# Designing a nanobody against a PEP-CTERM domain protein

The target is a PEP-CTERM domain-containing protein from Rhodopirellula baltica, possibly just one domain of it: MKLDAAITYSLDAVPDSGAFTSGQTISLQLILRENDDGLGGNPSTSLVNGDGLFGFAARLERTTGDAILSNFELADGFSASLGPNPTPNPTETPALWEFNFQSSNPLGDSPGFGTSLTSFVVGTVDVTFGALATTFTTGNLSNPLPNNIGIGQNVANFRSDSITTYGNASFDVTAVPEPSSLALVGVACSAFVLRHCRRKRRCVVLPQKLI

The starting binder is a nanobody: QVQLVESGGGLVQAGDSLRLSCAASGRTKFIYVMAWFRQAPGKEREFVAAINLLDGSTYYADSVRGRFTISKDNAKNTVNLRMNSLKSEDTAIYYCAAPRPGSIDLTPPEEDYAYWGQGTQVTVSS

Folding the sequences together gives this model.
Amino acid sequence: MKLDAAITYSLDAVPDSGAFTSGQTISLQLILRENDDGLGGNPSTSLVNGDGLFGFAARLERTTGDAILSNFELADGFSASLGPNPTPNPTETPALWEFNFQSSNPLGDSPGFGTSLTSFVVGTVDVTFGALATTFTTGNLSNPLPNNIGIGQNVANFRSDSITTYGNASFDVTAVPEPSSLALVGVACSAFVLRHCRRKRRCVVLPQKLI
Amino acid sequence: QVQLVESGGGLVQAGDSLRLSCAASGRTKFIYVMAWFRQAPGKEREFVAAINLLDGSTYYADSVRGRFTISKDNAKNTVNLRMNSLKSEDTAIYYCAAPRPGSIDLTPPEEDYAYWGQGTQVTVSS
Repeated sequence: MKLDAAITYSLDAVPDSGAFTSGQTISLQLILRENDDGLGGNPSTSLVNGDGLFGFAARLERTTGDAILSNFELADGFSASLGPNPTPNPTETPALWEFNFQSSNPLGDSPGFGTSLTSFVVGTVDVTFGALATTFTTGNLSNPLPNNIGIGQNVANFRSDSITTYGNASFDVTAVPEPSSLALVGVACSAFVLRHCRRKRRCVVLPQKLI
Repeated sequence: QVQLVESGGGLVQAGDSLRLSCAASGRTKFIYVMAWFRQAPGKEREFVAAINLLDGSTYYADSVRGRFTISKDNAKNTVNLRMNSLKSEDTAIYYCAAPRPGSIDLTPPEEDYAYWGQGTQVTVSS
């Protein structure tokens, strides 16, 4: 029974568009939220209490489909960690973004430090759709950390915590309509009537009756 | 850096409508919340309205709810404040503001806003 866990953390992947067509590229925002569940005393170290997000580790992975990731960007104030975790540099592939970020300035530039801000885009990535419906899932690292968030005043004085809610991004991809067969037939009819058959013998059946 | 520039202020009659615009330029990729504040002569600056640029959610001060509408124009990379049924007490300098980059908090305290425009004057004659 965890009666003292009043603060929880969630990670979501949120697109910047509501329309998903084949070949389209959209931006996907990774959003970290600190949530108060109302079930007990708050920890003294929290984003709402003016602490900063000093560390954050997670994964975004394509689990179905064929859309690809590109153009990976950390939010201002983060850099890749070189600490003792199993993925000290980000893994950035068309199907996987795996990262362990920490504040690039532990005294002043970390997201939220010195403010009551509780929700942040921690990074963005582009998604380019192929032909298939695609799902990306958020999660802990492939070699998971027991605590994948660091919250604190500085690098010497922070609290470790974990993300407990992971969101997915699912896309029903629509095909880009080709110029319609009617448009191609229309062009063929207007410029072509004489050649609507590939060869004269296919058109000989009704050469002058149509026009 | 991010620069915010307000426009659309002016002198109007009570009951009129007016539209303010805020244009953002510079390193705007991680700006997800825009807000309007106003400051009347001799008064403290007060919150007016805010919008989350990602999900479109909005929030209004009680004094303007139902009269003012905040919206975004993605084609022009601007945020607008449409002010209807203007009253003399709406007379103020109106400021566009944004919190530090990455934040999606819709209504943080005023001290958590990192970027401010120069302001645009709105004067409502009675």

The site combines strand residues of the target, including Val14, Gln29, Ile31 and Ser119 to Val121, with loops carrying the acidic Glu73 and Asp76 and the stretch from Thr115 to Thr118. The nanobody's CDR1 faces the acidic loop, CDR2 lies near Val14 and Gln29, and CDR3 runs along Thr115 to Val121. Numbering is sequential along each chain and follows no antibody scheme.

All structures and outcomes here are computed, and none has been checked by experiment. Each design is built on and compared with the reference, meaning the best design so far. All substitutions are in the binder.

## CDR3 and its neighbors along the target strand

Q: What does G102E/D105L do in CDR3?

A: Predicted affinity decreases sharply. In the reference, Gly102 makes a backbone hydrogen bond with target Val121, while Asp105 rests on target Leu117 and hydrogen-bonds to the backbone of Thr118 and Ser119. Leucine has no polar side chain to offer, and glutamate may crowd the strand. The variant has no reliably modelled pose, so these explanations are inferences.

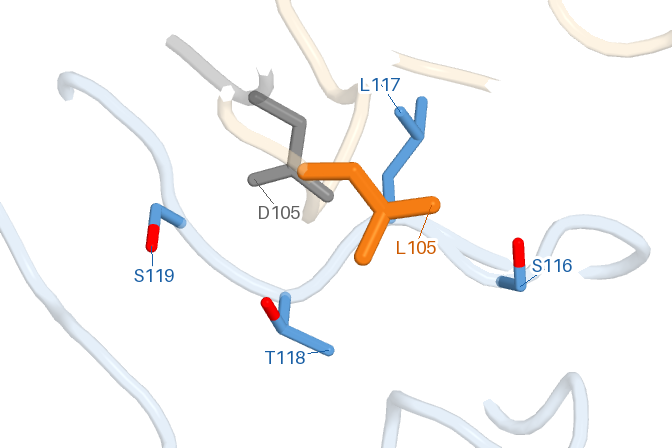
D105L overlaid on the reference pose near target Ser116 to Ser119, with the old side chain gray, the new one orange and target residues blue. Here and below, any dashes link polar atoms that lie close in one sampled model; the description keeps to bonds found in a majority of the models.

Q: How does S103G/D105P fare in the same loop?

A: It is computed to be strongly unfavorable. Glycine removes the side chain with which Ser103 touches target Leu117, and proline replaces the Asp105 carboxylate with a ring that constrains the backbone. Either could disturb the loop, and no convincing complex emerges.

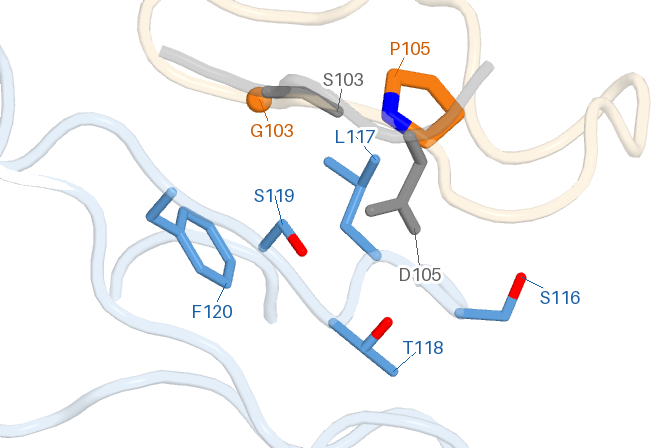
S103G/D105P beside target Ser116 to Phe120.

Q: What about L54N/D105L, spanning CDR2 and CDR3?

A: The pair is predicted to weaken binding greatly, leaving the pose uncertain. Leu54 normally lies against target Val14, Asp16 and Gln29, and asparagine offers less nonpolar surface. Three poor designs now share the loss of Asp105, which suggests it matters, although none isolates it.

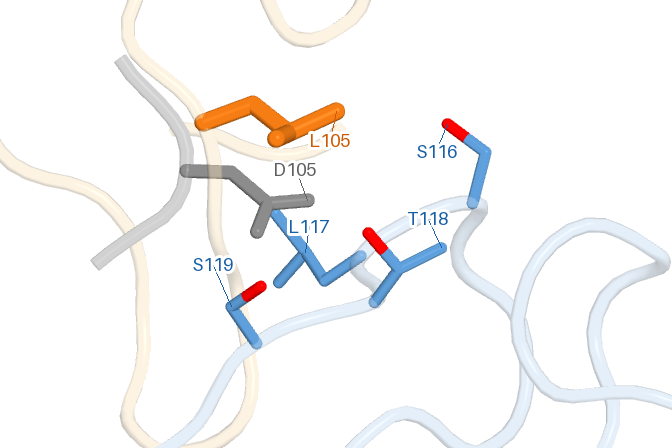
D105L overlaid on the reference pose beside target Ser116 to Ser119.

Q: What happens with K29F/D112F, in CDR1 and CDR3?

A: Predicted affinity decreases steeply, with no dependable pose. Binder Lys29 forms a salt bridge with target Glu73 and a hydrogen bond with Thr124, while binder Asp112 hydrogen-bonds to target Ser116. Phenylalanine can supply none of these interactions, and its ring may be too bulky.

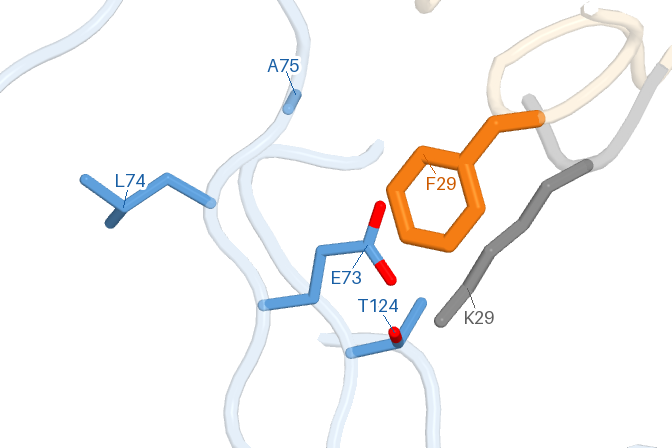
K29F overlaid on the reference pose near target Glu73 and Thr124.

Q: How does CDR3 respond to P99L/S103A?

A: The combination is computed to be favorable and becomes the reference. Pro99 has no steady target contact, whereas Leu99 reaches target Leu117. Ala103 keeps serine's contact with Leu117 and adds Phe120, and binder Phe30 picks up target Leu74. Nonpolar side chains plausibly suit this hydrophobic patch, though the credit cannot be divided between the two substitutions.

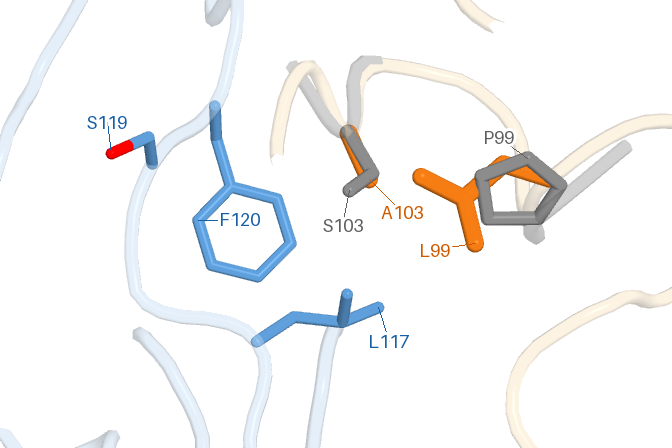
P99L/S103A with target Leu117, Ser119 and Phe120.

Q: What is the effect of R100L/A103L, also in CDR3?

A: A large decrease in affinity is predicted, and the binder cannot be placed reliably. Arg100 lies along target Thr115 and Leu117, and leucine shortens its reach and removes its charge. At 103, leucine may overfill the space alanine occupies beside target Leu117 and Phe120.

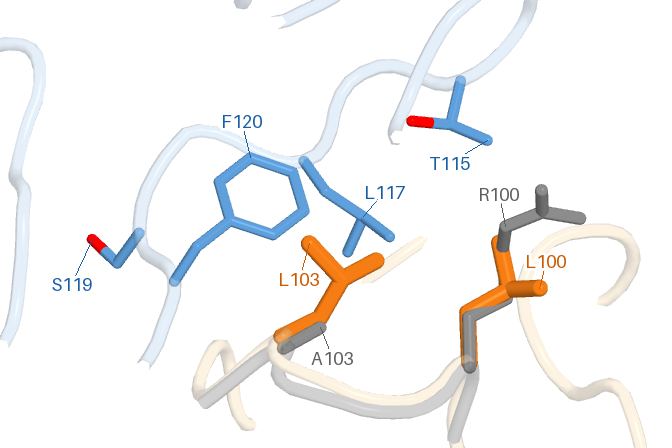
R100L/A103L overlaid on the reference pose near target Thr115, Leu117 and Phe120.

## CDR2 and the surrounding loops

Q: What do the two arginines of L54R/A103R do?

A: They are predicted to weaken binding severely. Arg54 might seem a natural partner for target Asp16, but no trustworthy pose appears to support that idea. Both substitutions put long, charged side chains where nonpolar ones sit, beside target Val14 and Phe120 respectively.

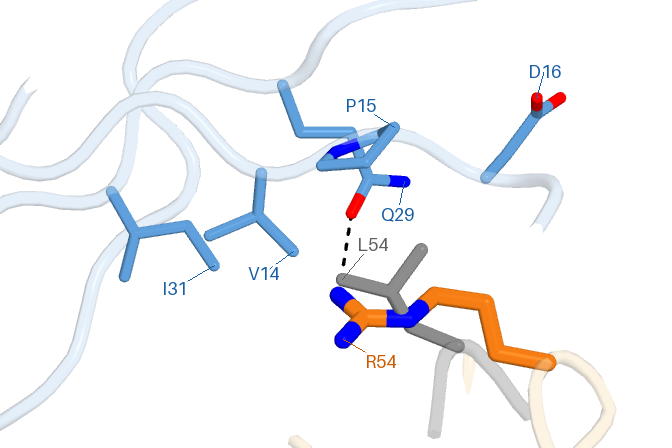
L54R near target Val14, Asp16 and Gln29.

Q: How does F30V/L54H, in CDR1 and CDR2, compare?

A: This design is computed to be highly unfavorable, and its pose is unresolved. Phe30 spans target Leu74, Ala75, Val121 and Thr124, more than valine is likely to cover. Histidine meanwhile puts a polar ring in place of Leu54, which may fit poorly against target Val14.

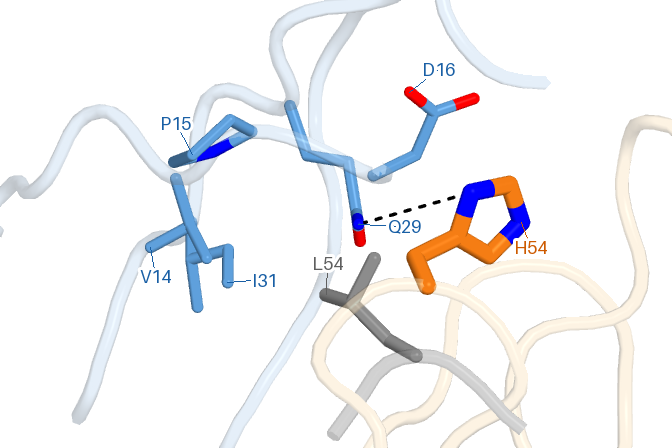
L54H near target Val14, Asp16 and Gln29.

Q: What follows from Y32F/P108N, in CDR1 and CDR3?

A: Predicted affinity decreases by a wide margin, with no credible complex. Tyr32 contacts target Gln29 and Val121 and loses only its hydroxyl. Pro108 touches target Leu117, and asparagine may loosen the loop there. The contacts alone do not explain so large a drop.

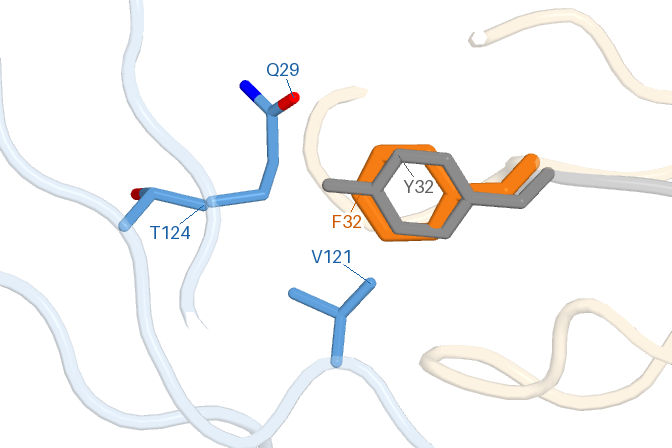
Y32F with target Gln29, Val121 and Thr124.

## The CDR1 and CDR3 edges of the site

Q: What does R100K/D112P do in CDR3?

A: It is predicted to weaken binding substantially, and the pose becomes unreliable. Lysine keeps a long, positive side chain for the position beside target Thr115 and Leu117. Proline is the more drastic change, since it restricts the backbone and lacks the carboxylate of Asp112, the hydrogen-bonding partner of target Ser116.

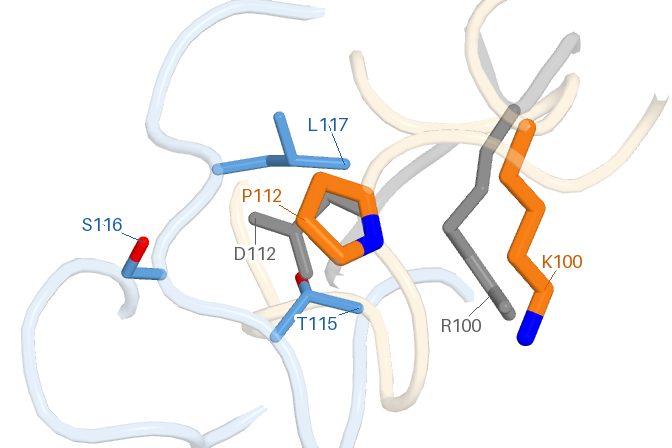
R100K/D112P overlaid on the reference pose beside target Thr115 to Leu117.

Q: How does R27F/I104T, one change in each loop, perform?

A: The pair is computed to be very unfavorable, yielding no well-defined complex. Phenylalanine cannot reproduce the salt bridge from Arg27 to target Asp76. Threonine offers less hydrophobic surface than Ile104, which touches target Ile31 and Ser119, though it could still make the backbone hydrogen bond with Ser119.

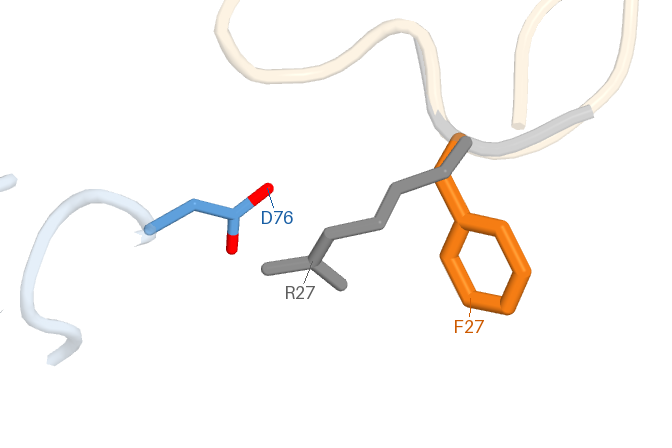
R27F overlaid on the reference pose near target Asp76.

Q: And F30H/D105S, again in CDR1 and CDR3?

A: Predicted affinity decreases markedly, and the binding mode is uncertain. Histidine brings polarity to the largely nonpolar seat of Phe30. Serine can hydrogen-bond, but it is shorter than Asp105 and uncharged, so it may not hold the backbone of target Thr118 and Ser119.

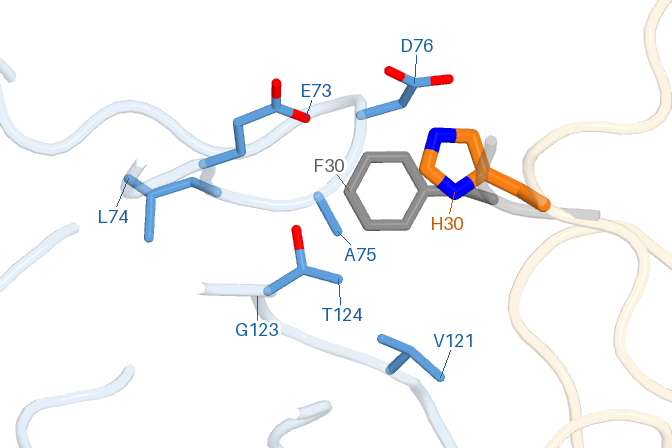
F30H near target Leu74, Ala75, Val121 and Thr124.

Q: What happens to CDR3 with I104T/P109R?

A: Predicted affinity increases, and this design becomes the reference. Thr104 gives up target Ile31 but keeps the backbone bond with Ser119 and adds another hydrogen bond to that residue. Arg109 only grazes target Ser116 and Leu117, much as proline grazed Ser116.

Binder Asp105 also settles against Ser119, while Phe30, Pro108 and Asp112 lose contact with target Leu74, Leu117 and Thr115, respectively. Better polar pairing may outweigh those losses. Since I104T is tolerated here, R27F looks the likelier cause of the earlier drop.

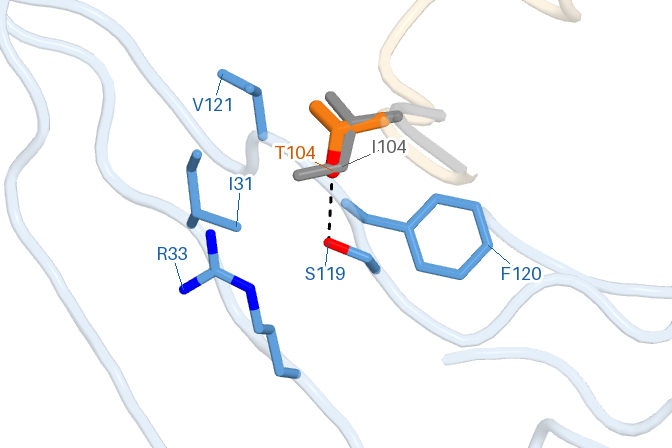
I104T with target Ile31, Ser119 and Val121.

Q: What about the adjacent CDR3 substitutions G102S/A103P?

A: They are predicted to weaken binding drastically, with no pose that can be trusted. Gly102 pairs with the backbone of target Val121, and Ala103 touches target Phe120. Adding a side chain at one and a rigid ring at the other may distort this close approach.

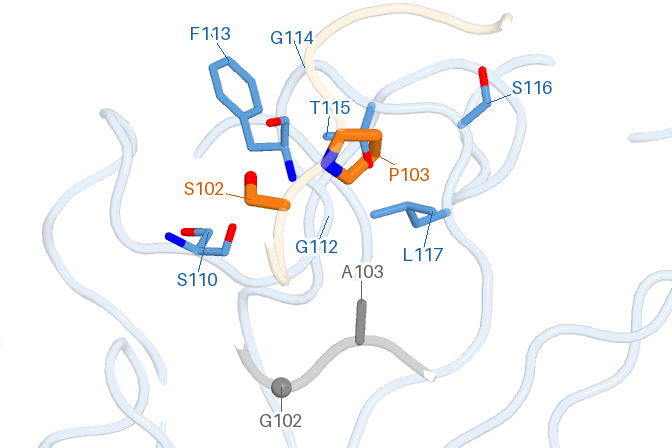
G102S/A103P overlaid on the reference pose, with target Phe113 and Thr115 to Leu117.

Q: How does CDR1 respond to K29N/F30I?

A: Predicted affinity is essentially unchanged, so the reference stays. Asn29 loses lysine's links to target Glu73 and Thr124, and Ile30 merely brushes Asp76 where phenylalanine covered Ala75, Val121 and Thr124. The pose shifts, parting binder Tyr32 from target Gln29 and binder Leu54 from target Asp16. The contacts do not explain why this costs so little, but neither Lys29 nor Phe30 appears indispensable.

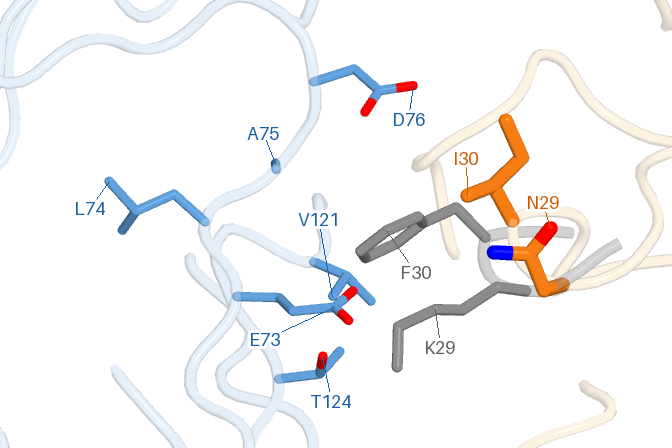
K29N/F30I near target Glu73, Asp76, Val121 and Thr124.

Q: What does F30R/R100K do across CDR1 and CDR3?

A: It is predicted to strengthen binding and takes over as the reference. Arg30 trades phenylalanine's contacts for a salt bridge with target Asp76, while Lys100 keeps arginine's contacts with Thr115 and Leu117. The pose shifts, and binder Lys29 loses its hydrogen bond to target Thr124.

The salt bridge is a plausible source of the gain, although it is not isolated. Tolerance of R100K here also points to D112P as the likelier problem in their earlier pairing.

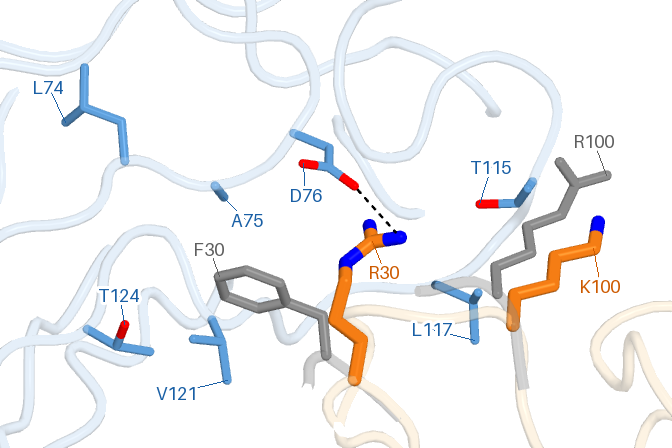
F30R/R100K with target Asp76, Thr115 and Leu117.

## CDR2 and the middle of CDR3

Q: What is the effect of L54G/D105A?

A: These substitutions are computed to be strongly unfavorable, and no reliable pose results. Glycine removes the side chain that meets target Asp16 and Gln29. Alanine removes the carboxylate of Asp105, which hydrogen-bonds to target Thr118 and to the backbone of Thr118 and Ser119.

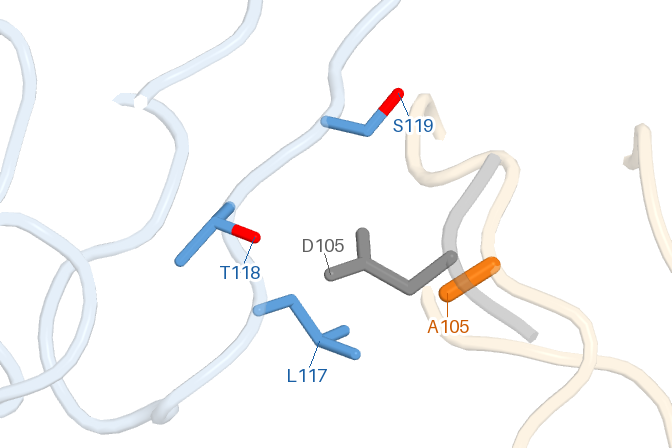
D105A beside target Leu117, Thr118 and Ser119.

## What this target wants from a binder

The best design carries F30R/P99L/R100K/S103A/I104T/P109R. Its modelled interface is confident, and its predicted affinity is far higher than that of the starting nanobody.

Its sequence is: QVQLVESGGGLVQAGDSLRLSCAASGRTKRIYVMAWFRQAPGKEREFVAAINLLDGSTYYADSVRGRFTISKDNAKNTVNLRMNSLKSEDTAIYYCAALKPGATDLTPREEDYAYWGQGTQVTVSS

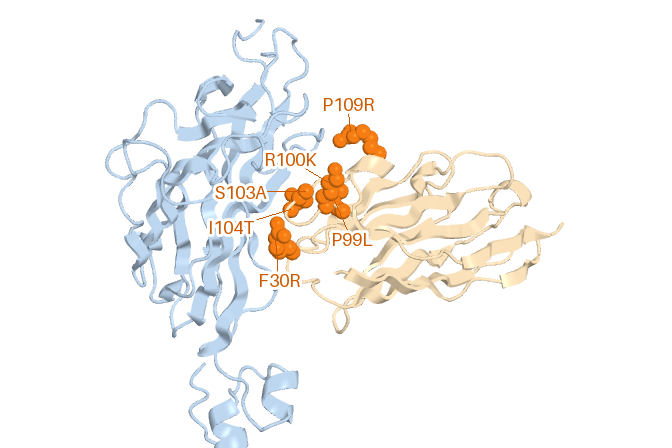
The final complex, with the target pale blue, the binder pale orange and side chains that differ from the start as orange spheres.

The predictions favor a CDR3 that hydrogen-bonds along the target strand: Gly102 with target Val121, Thr104 with Ser119, and Asp105 with Thr118 and Ser119. Position 103 appears to suit a small side chain such as alanine against target Leu117 and Phe120. Nearby, a long basic residue at 100 covers target Thr115 and Leu117, Asp112 touches Leu117, and Arg109 now bonds to the Ser116 backbone. Leu99 arrives with a predicted gain but keeps no steady contact in the final model.

In CDR1, the models favor positive charge facing the acidic loop, with Lys29 at target Glu73 and Arg30 at Asp76. Binder Tyr32 rests on target Gln29 and Val121, and Leu54 of CDR2 on Asp16 and Gln29.

The predictions argue against replacing Leu54, Gly102, Asp105 or Asp112, and against glycine, proline or bulky residues at 103. Because every design changes two positions at once, these are patterns across pairs, and no single substitution's effect is established.